Interviewer: Which sequences are we starting from?

Designer: The target is a bacterial Trm112 family protein.
Target: MALQPWFAQLLVCPESKKPLIYFRDENFLFCPDSKLKYRIEDDIPVLLVDEAERLSDERVAELLAAAREQGLVS
The binder is an antibody Fv, with heavy chain H: and light chain L:.
Starting binder: VH: EVQLQQSGAELVRAGSSVKMSCKASGYTFTDYLINWVKQRPGQGLEWIGYIFPLQDVAKYNEKFKGKTTLTVDKSSSTAYMQLRSLTSEDSAVYFCARLETRGGTAAFAYWGQGTTLTVSS VL: DISMTQGTSSLSARLGDRVTISCRASQDISNYLNWYQQKPDGTVSLLIYYANRLRSGVPSRFSGSGSGTDYSLTISTLEQEDIATYFCQQTNSPPFTFGGGTKLEIK

Predicted structure:
Amino acid sequence: MALQPWFAQLLVCPESKKPLIYFRDENFLFCPDSKLKYRIEDDIPVLLVDEAERLSDERVAELLAAAREQGLVS
Amino acid sequence: EVQLQQSGAELVRAGSSVKMSCKASGYTFTDYLINWVKQRPGQGLEWIGYIFPLQDVAKYNEKFKGKTTLTVDKSSSTAYMQLRSLTSEDSAVYFCARLETRGGTAAFAYWGQGTTLTVSS
Amino acid sequence: DISMTQGTSSLSARLGDRVTISCRASQDISNYLNWYQQKPDGTVSLLIYYANRLRSGVPSRFSGSGSGTDYSLTISTLEQEDIATYFCQQTNSPPFTFGGGTKLEIK
């Protein structure tokens, strides 16, 4: 199951302290500011910087474009 | 085994503050929201708010926003609720409960035993 | 805020009766509807979540039904231990509101 919208909306990046972008279909959380991708295990967000995937600038740009396409950012 | 153990009954004077606790065990404390619920004698249940221990972020029912403060101590796996400016309307049993989110549950699957607060004039 | 209305505040029934408790939400809650039992000693426990899913360890005589705004809890064969107050709750969105409760007594 995907995260409920109200729960996803409260999540912030532990490094940047900014709101995370939730990709519902792919089921992960993304911080464009810190360039980190956080996984979700068994509907529990794994919000640990040490376990996050650090993303290239190219990948960050791709995810931001996808977020705009899906209406996840303004 | 998941357990929420709440602090003991409180008898306090009107105008003062009180802080009660909810000690969690049997699970990873930071993974789940702790919710607080009020029940006045012979009355229904009112949701006060929740706190997400991982991020120390609380959300309050607007009715309780000026009355309550929710905090956590991650090192002791304990959630706290402080009530300020106590009146007789604050006399109630207060529960903590863990919100279960796995598998689309979205329910309070584990409840503490409740803390009775009596506010005297 | 989503208000939750239970159809009655108290209900008397006989052992062995089929009992149904209703709950209505002020707007669609997408089956995020839970049922709780509060025993006379004050203990609260989850019975049903997501409208119709039975919590592990809860007797099969309990069932939930409904969708949208209208939901029900049914006890197929009332037993003495079912003396309690029953609350519905929505968890579709905060604030997580409860119904007013239905106190079940056995005559």
Numbers run sequentially along each chain as shown, and residues without a prefix belong to the target. Every structure and every change in binding here is computed, not measured.

Interviewer: Where does the binder sit?

Designer: On a mostly greasy patch. Trp6, Phe7 and Leu10 lie on a helix. Around them are loops: Ala2 to Gln4, Leu11 to Pro14, and Asp42 to Leu47, where two acids, Asp42 and Asp43, sit beside Ile44.

Interviewer: Evaluate the first mutant, with asparagine in place of H:Asp31, alanine in place of H:Tyr50, lysine in place of H:Arg102 and aspartate in place of H:Gly103: better binder, worse binder, or equivalent?

Designer: In the starting design, H:Asp31 in CDR-H1 packs against Ile44, and H:Tyr50 in CDR-H2 covers Trp6 and Leu10. In CDR-H3, H:Arg102 forms a salt bridge with Asp42, and the backbone of H:Gly103 hydrogen-bonds to Asp43. The prediction is a better binder, so all four edits carry forward. Asparagine keeps the Ile44 contact, alanine makes no steady one, lysine only grazes the two acids, and H:Asp103 keeps the backbone bond while bringing its negative charge near Asp43. These contacts look thinner, so they don't explain the gain.

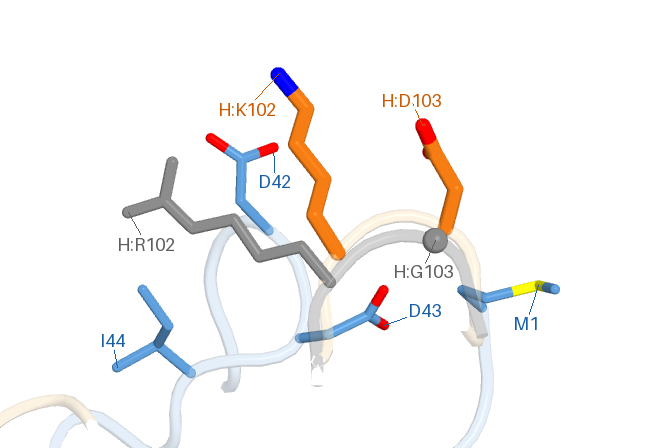
Lysine in place of H:Arg102 and aspartate in place of H:Gly103, near Met1, Asp42, Asp43 and Ile44, with old side chains gray, new ones orange and target residues blue. The close-ups each come from a single predicted structure, whose polar contacts are dashed; a bond that most other predictions lack is treated as absent in the text.

Interviewer: Is binding to the target preserved with valine in place of H:Asn31, phenylalanine in place of H:Gln55, tyrosine in place of H:Leu99 and methionine in place of L:Asn92?

Designer: In the current lead, H:Asn31 touches Ile44, H:Leu99 in CDR-H3 packs on Trp6, and L:Asn92 in CDR-L3 grazes Gln4 and Trp6. The side chain of H:Gln55 in CDR-H2 hydrogen-bonds to the backbone of Val12. No, predicted binding is reduced, and the lead stands. H:Val31 loses Ile44, while H:Phe55 gives up its hydrogen bond for wider greasy contact with Leu11, Val12, Pro14 and Leu47. H:Tyr99 and L:Met92 each gain a hydrogen bond to Gln4. The lost polar bond at H:55 may matter, but four edits moved together.

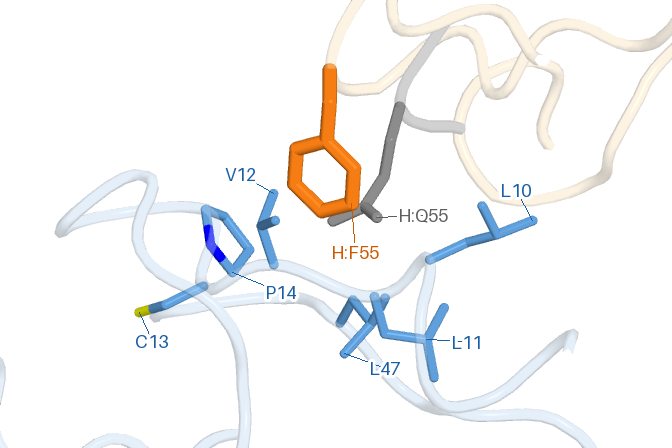
Phenylalanine in place of H:Gln55, near Leu10, Leu11, Val12, Cys13, Pro14 and Leu47.

Interviewer: Would leucine in place of H:Asn31, histidine in place of H:Tyr32 and glycine in place of L:Ser93 be a gain or a loss?

Designer: H:Asn31 and H:Tyr32, neighbors in CDR-H1, both pack on Ile44; L:Ser93 in CDR-L3 just reaches Trp6. It's a predicted loss, so the lead stays. Yet both heavy-chain replacements still pack on Ile44, and L:Gly93 still grazes Trp6. The contacts don't account for the result.

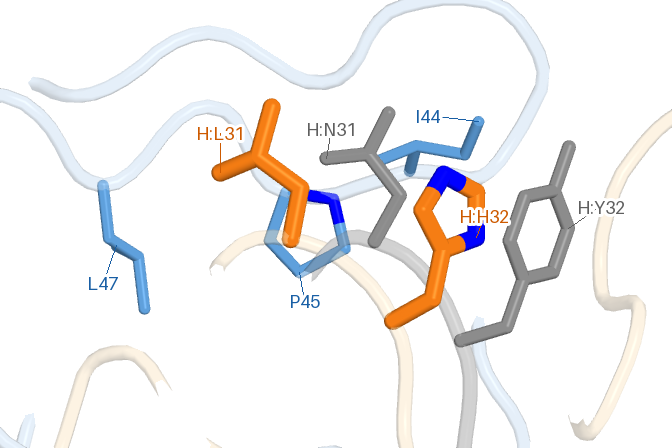
Leucine in place of H:Asn31 and histidine in place of H:Tyr32, near Ile44, Pro45 and Leu47.

Interviewer: When you have a moment, how does glutamate in place of L:Phe96 compare with the current lead in affinity?

Designer: L:Phe96, in CDR-L3, lays its ring against Trp6. The mutant is predicted to fall short of the lead, which doesn't change. Glutamate still touches Trp6, and H:Ala50 now does too, but H:Leu99 loses Trp6 and H:Tyr32 loses Ile44. This edit stands alone, so the loss is its own. Probably a charged side chain is a poor substitute for an aromatic one beside Trp6.

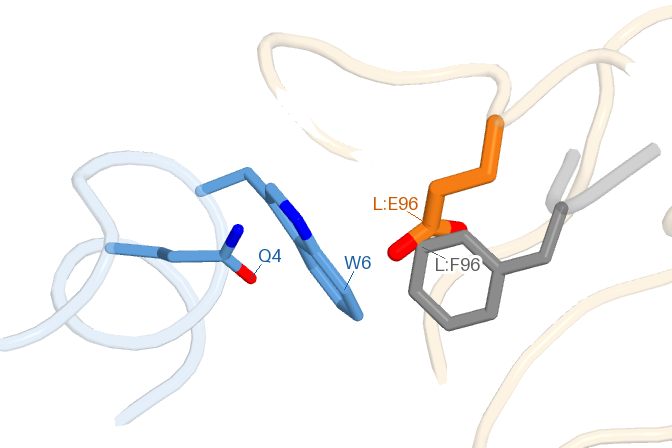
Glutamate in place of L:Phe96, near Gln4 and Trp6.

Interviewer: Does tyrosine in place of H:Leu33 gain or lose affinity for the target?

Designer: H:Leu33, in CDR-H1, packs on Trp6 and Phe7 at the helix. The mutant is predicted to lose affinity, by a large margin, and is set aside. The model no longer places the complex with confidence, so there are no new contacts to trust. Tyrosine is bulkier and carries a polar hydroxyl, which may suit this greasy spot badly.

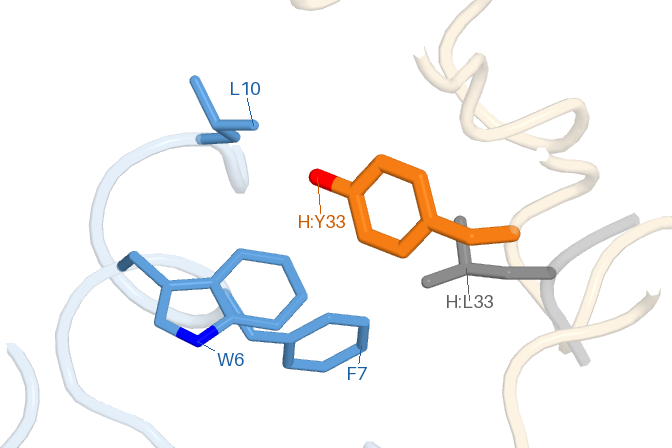
Tyrosine in place of H:Leu33, near Trp6, Phe7 and Leu10.

Interviewer: What does phenylalanine in place of H:Thr101 do to the strength of the complex?

Designer: H:Thr101, in CDR-H3, only brushes Asp43. The edit is predicted to strengthen the complex, and it joins the lead. H:Phe101 now packs against Gln4, Trp6, Phe7 and Asp43, and H:Lys59 picks up Trp6, although L:Tyr32 lets go of Gln4. The likely reason is that a large aromatic side chain covers more of the greasy surface than threonine can.

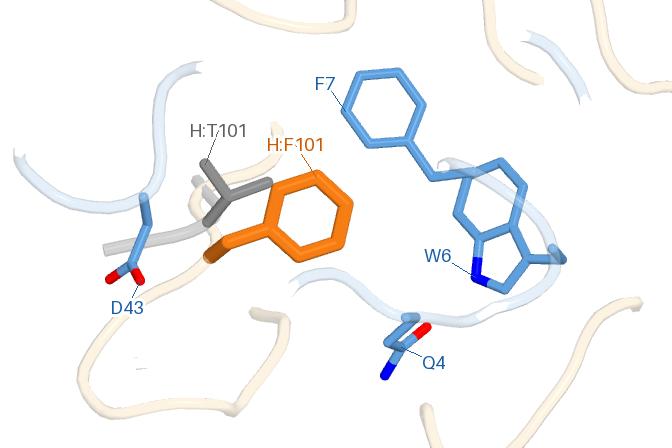
Phenylalanine in place of H:Thr101, near Gln4, Trp6, Phe7 and Asp43.

Interviewer: Evaluate glutamate in place of H:Ala58, leucine in place of H:Lys59 and valine in place of H:Gly104: better, worse, or equivalent?

Designer: In CDR-H2, H:Ala58 skims Leu10 and H:Lys59 packs on Trp6. In CDR-H3, H:Gly104 lightly meets Met1, Ala2 and Asp43. It's a worse binder by prediction, and the lead holds. H:Glu58 has no steady contact, H:Leu59 covers both Trp6 and Leu10, and H:Val104 packs on Met1, while H:Phe101 loses Gln4. Added greasy contact doesn't pay off here, and the model doesn't show which edit is at fault.

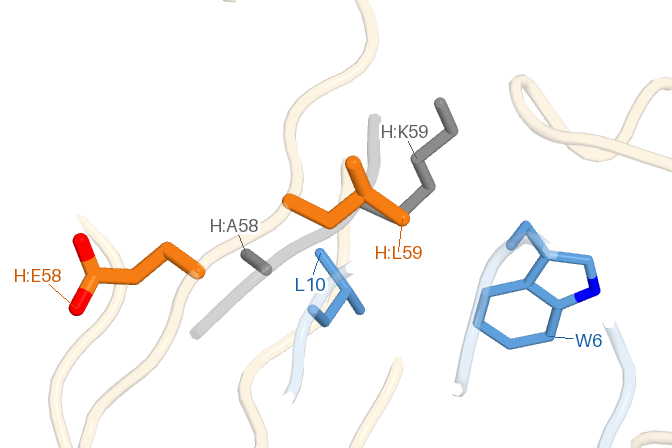
Leucine in place of H:Lys59 and glutamate in place of H:Ala58, near Trp6 and Leu10.

Interviewer: Is binding preserved with methionine in place of H:Asn31, leucine in place of H:Tyr32, arginine in place of H:Ala58 and tyrosine in place of L:Asn92?

Designer: H:Asn31 and H:Tyr32 both pack on Ile44, H:Ala58 lies at the edge of Leu10, and L:Asn92 at the edge of Gln4. No, predicted binding is reduced, and nothing carries forward. H:Met31 and H:Leu32 now scarcely meet Ile44; H:Arg58 and L:Tyr92 add only faint contact. Looser packing on Ile44 may contribute, but H:Lys59 also loses Trp6 and H:Phe101 loses Gln4.

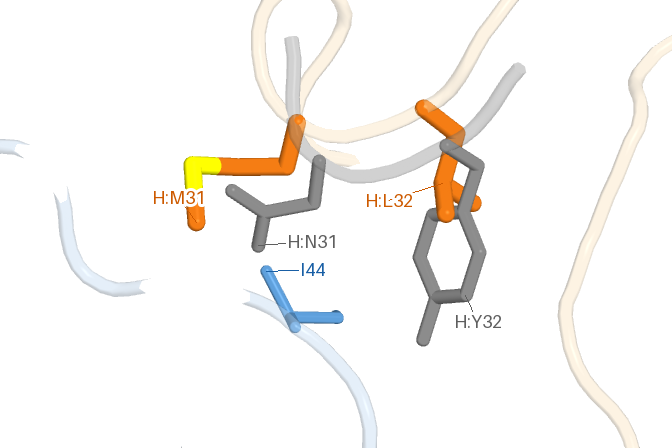
Methionine in place of H:Asn31 and leucine in place of H:Tyr32, near Ile44.

Interviewer: Would tyrosine in place of H:Phe52, methionine in place of H:Leu99 and glutamate in place of L:Pro94 be a gain or a loss?

Designer: H:Phe52, in CDR-H2, packs on Phe7 and Leu11. H:Leu99 has no steady contact in this lead, and L:Pro94, in CDR-L3, packs on Trp6. It's a large predicted loss, and the lead is unchanged. H:Tyr52 trades Phe7 for Leu47, H:Met99 reaches Trp6, and L:Glu94 barely keeps its hold there. A charge in place of proline beside Trp6 is a plausible culprit, though not an isolated one.

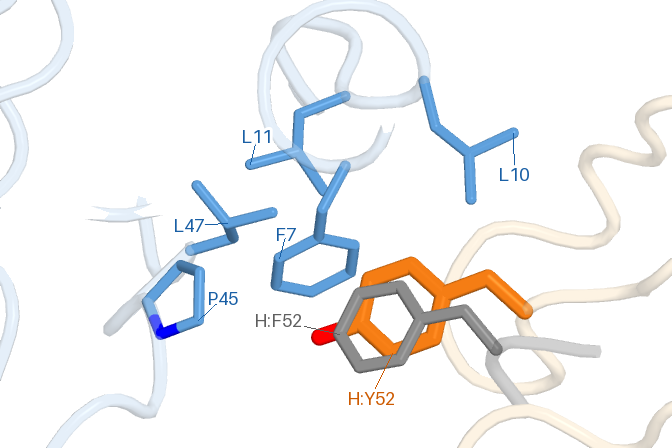
Tyrosine in place of H:Phe52, near Phe7, Leu10, Leu11, Pro45 and Leu47.

Interviewer: How does the mutant with tyrosine in place of H:Phe52, asparagine in place of H:Leu99 and leucine in place of L:Tyr50 compare with the lead?

Designer: H:Phe52 packs on Phe7 and Leu11, while H:Leu99 and L:Tyr50, in CDR-L2, have no steady target contact. The mutant is predicted to outperform the lead by a wide margin, and all three edits carry forward. H:Tyr52 keeps both its contacts, and the other two replacements still touch nothing steadily. The pose shifts, however: H:Lys102 now pairs with Asp42 through a salt bridge and a hydrogen bond to its backbone, and packs on Ile44. That pairing of opposite charges may help, even though H:Phe101 loses Gln4 and Phe7. The same tyrosine sits in the previous, losing mutant, so it can't be credited alone.

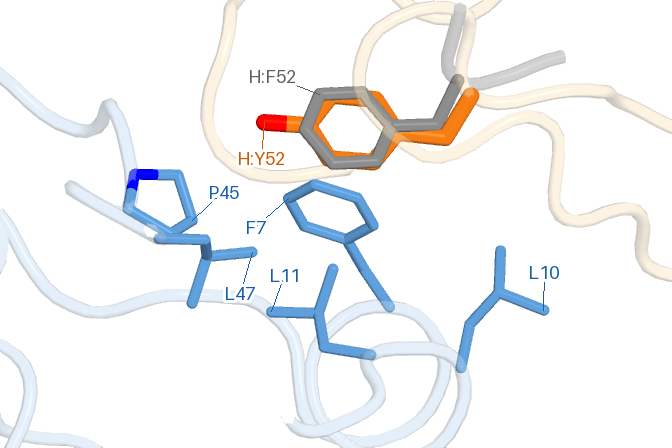
Tyrosine in place of H:Phe52, near Phe7, Leu10, Leu11, Pro45 and Leu47, in the mutant that also changes H:Leu99 and L:Tyr50.

Interviewer: Does the mutant with glycine in place of H:Leu54, glycine in place of H:Asp103, leucine in place of L:Pro94 and alanine in place of L:Phe96 gain or lose affinity?

Designer: H:Leu54, in CDR-H2, skirts Pro45 and Leu47. H:Asp103 packs on Leu3 and Asp43 and shares a backbone hydrogen bond with Gln4, despite its charge lying near Asp43. L:Pro94 and L:Phe96 both pack on Trp6. The mutant is predicted to lose a great deal of affinity, so the lead remains. There's no reliable pose to read. Three of the four edits trim side chains, which probably costs packing, but the blame can't be divided.

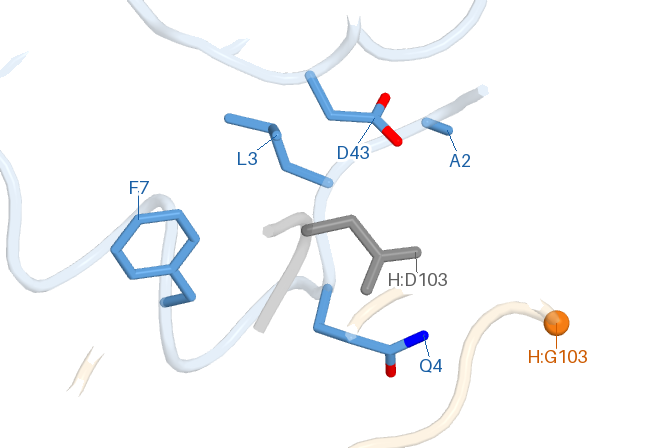
Glycine in place of H:Asp103, laid onto the earlier design's pose, near Ala2, Leu3, Gln4, Phe7 and Asp43.

Interviewer: What does serine in place of H:Thr105 do to the strength of the complex?

Designer: H:Thr105, in CDR-H3, hydrogen-bonds to Gln4. The edit is predicted to weaken the complex severely, and it isn't kept. Serine barely meets Gln4, and H:Gln55 loses its packing on Val12. Losing the Gln4 bond is the likeliest reason, though serine also has a hydroxyl, so the size of the drop is surprising.

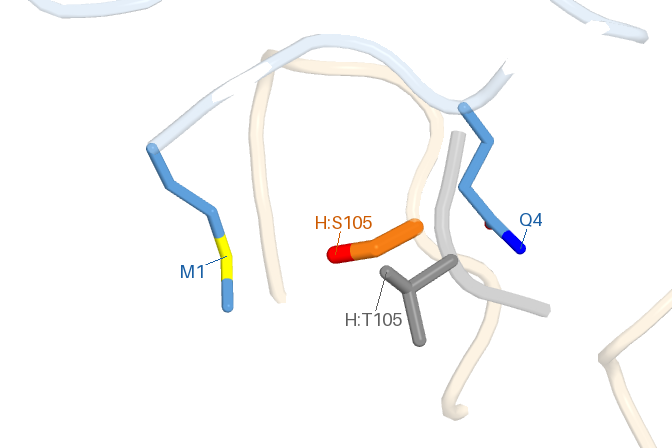
Serine in place of H:Thr105, near Met1 and Gln4.

Interviewer: Evaluate threonine in place of H:Leu54: better, worse, or equivalent?

Designer: H:Leu54 has only a light touch on Pro45 and Leu47. The two are predicted to be about equivalent, and the lead keeps its leucine. Threonine makes no steady contact, which suggests that there was little to lose.

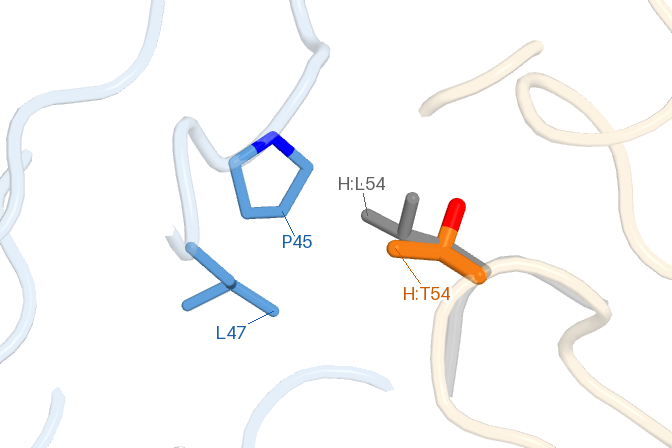
Threonine in place of H:Leu54, near Pro45 and Leu47.

Interviewer: Is binding preserved with glycine in place of H:Tyr52, glycine in place of L:Tyr32 and tyrosine in place of L:Phe96?

Designer: H:Tyr52 packs on Phe7 and Leu11, L:Tyr32 in CDR-L1 grazes Gln4, and L:Phe96 packs on Trp6. No, it's predicted to be sharply reduced, and the lead stands. The pose is too uncertain to give new contacts. Removing the ring at H:52 probably hurts, but the edits aren't separated.

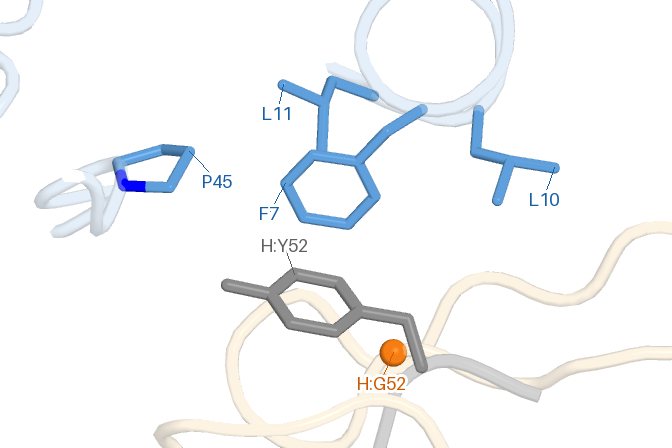
Glycine in place of H:Tyr52, near Phe7, Leu10, Leu11 and Pro45.

Interviewer: Would isoleucine in place of H:Leu54 be a gain or a loss?

Designer: The leucine is still at the edge of Pro45 and Leu47. It's a predicted loss, and the lead doesn't change. Isoleucine grazes the same two residues plus Ile44, so the contacts offer no explanation.

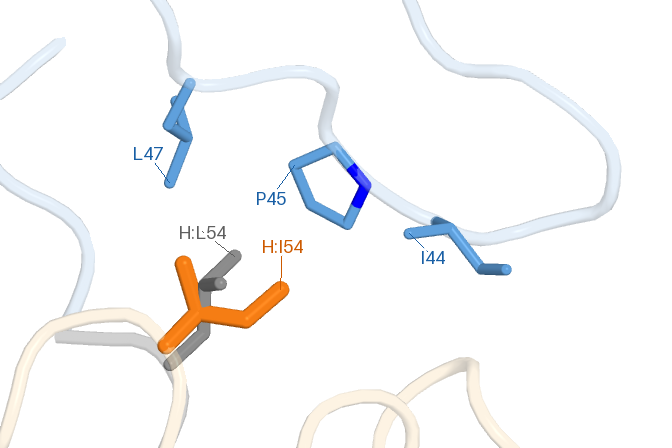
Isoleucine in place of H:Leu54, near Ile44, Pro45 and Leu47.

Interviewer: How does the mutant with arginine in place of H:Tyr52, methionine in place of H:Val57 and valine in place of L:Phe96 compare with the lead?

Designer: H:Tyr52 covers Phe7 and Leu11, H:Val57 in CDR-H2 packs on Leu10, and L:Phe96 packs on Trp6. It's predicted to fall far short, and the lead stays. Again the pose can't be trusted. A positive charge facing Phe7 and Leu11 is a reasonable suspect, but only one of three.

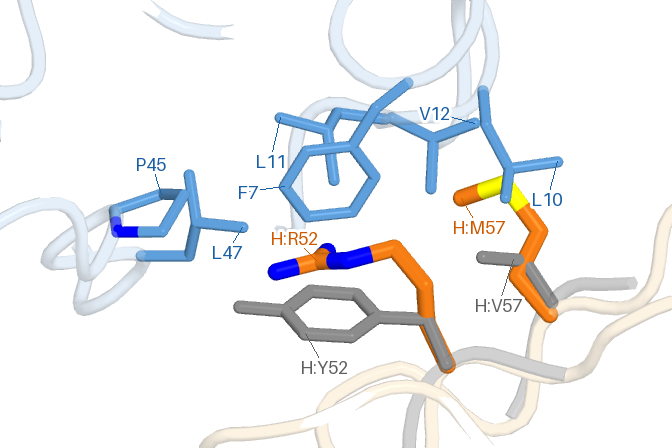
Arginine in place of H:Tyr52 and methionine in place of H:Val57, laid onto the earlier design's pose, near Phe7, Leu10, Leu11, Val12, Pro45 and Leu47.

Interviewer: Does the mutant with tryptophan in place of H:Leu33, methionine in place of H:Ala50, leucine in place of H:Tyr52 and valine in place of H:Gln55 gain or lose affinity?

Designer: H:Leu33 packs on Trp6 and Phe7, H:Ala50 skims Trp6, and H:Tyr52 covers Phe7 and Leu11. H:Gln55 hydrogen-bonds to Val12's backbone and packs on Val12 and Leu47. The mutant is predicted to lose affinity heavily, so the lead is retained. No dependable pose emerges. Valine can't supply glutamine's side-chain hydrogen bond, which may be part of the cost.

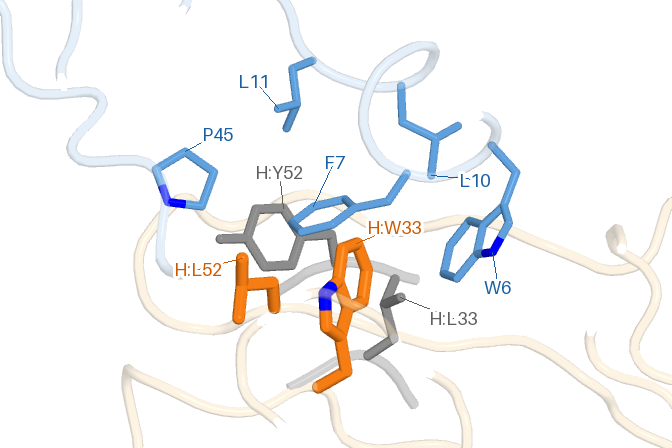
Tryptophan in place of H:Leu33 and leucine in place of H:Tyr52, near Trp6, Phe7, Leu10, Leu11 and Pro45.

Interviewer: So which design is the overall best?

Designer: The one with tyrosine at H:52, asparagine at H:99 and leucine at L:50, on top of the earlier accepted edits. It's predicted to bind far better than the start.
Final binder: VH: EVQLQQSGAELVRAGSSVKMSCKASGYTFTNYLINWVKQRPGQGLEWIGAIYPLQDVAKYNEKFKGKTTLTVDKSSSTAYMQLRSLTSEDSAVYFCARNEFKDGTAAFAYWGQGTTLTVSS VL: DISMTQGTSSLSARLGDRVTISCRASQDISNYLNWYQQKPDGTVSLLIYLANRLRSGVPSRFSGSGSGTDYSLTISTLEQEDIATYFCQQTNSPPFTFGGGTKLEIK

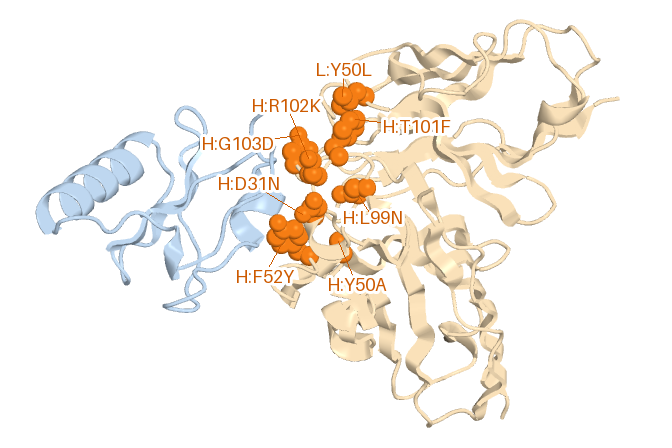
The whole final complex, with the target pale blue, the binder pale orange and the side chains that differ from the start as orange spheres.

Interviewer: What does this target want from a binder?

Designer: The predictions favor a greasy, well-fitted surface over the helix, with polar anchors around it. Leucine at H:33 suits Trp6 and Phe7; tyrosine alone there is a heavy loss. Phenylalanine at L:96 suits Trp6, where glutamate alone is worse. Proline at L:94 and valine at H:57 also pack well, but their replacements are tested only in groups.

At H:52, either phenylalanine or tyrosine works over Phe7 and Leu11, while glycine, arginine and leucine appear only in failing groups. H:101 gains from phenylalanine when tested alone, although its contacts fade in the final pose.

Among the polar anchors, threonine at H:105 is strongly preferred to serine for reaching Gln4. Glutamine at H:55 holds Val12's backbone, and both greasy replacements sit in losing groups. Lysine at H:102 can pair with Asp42. Asparagine at H:31 is the safe choice beside Ile44, with the same doubt about grouped edits. H:54 accepts threonine but not isoleucine, for no visible reason.

What the predictions advise against is charge against Trp6, extra bulk at H:33, and assuming that more greasy contact always means tighter binding.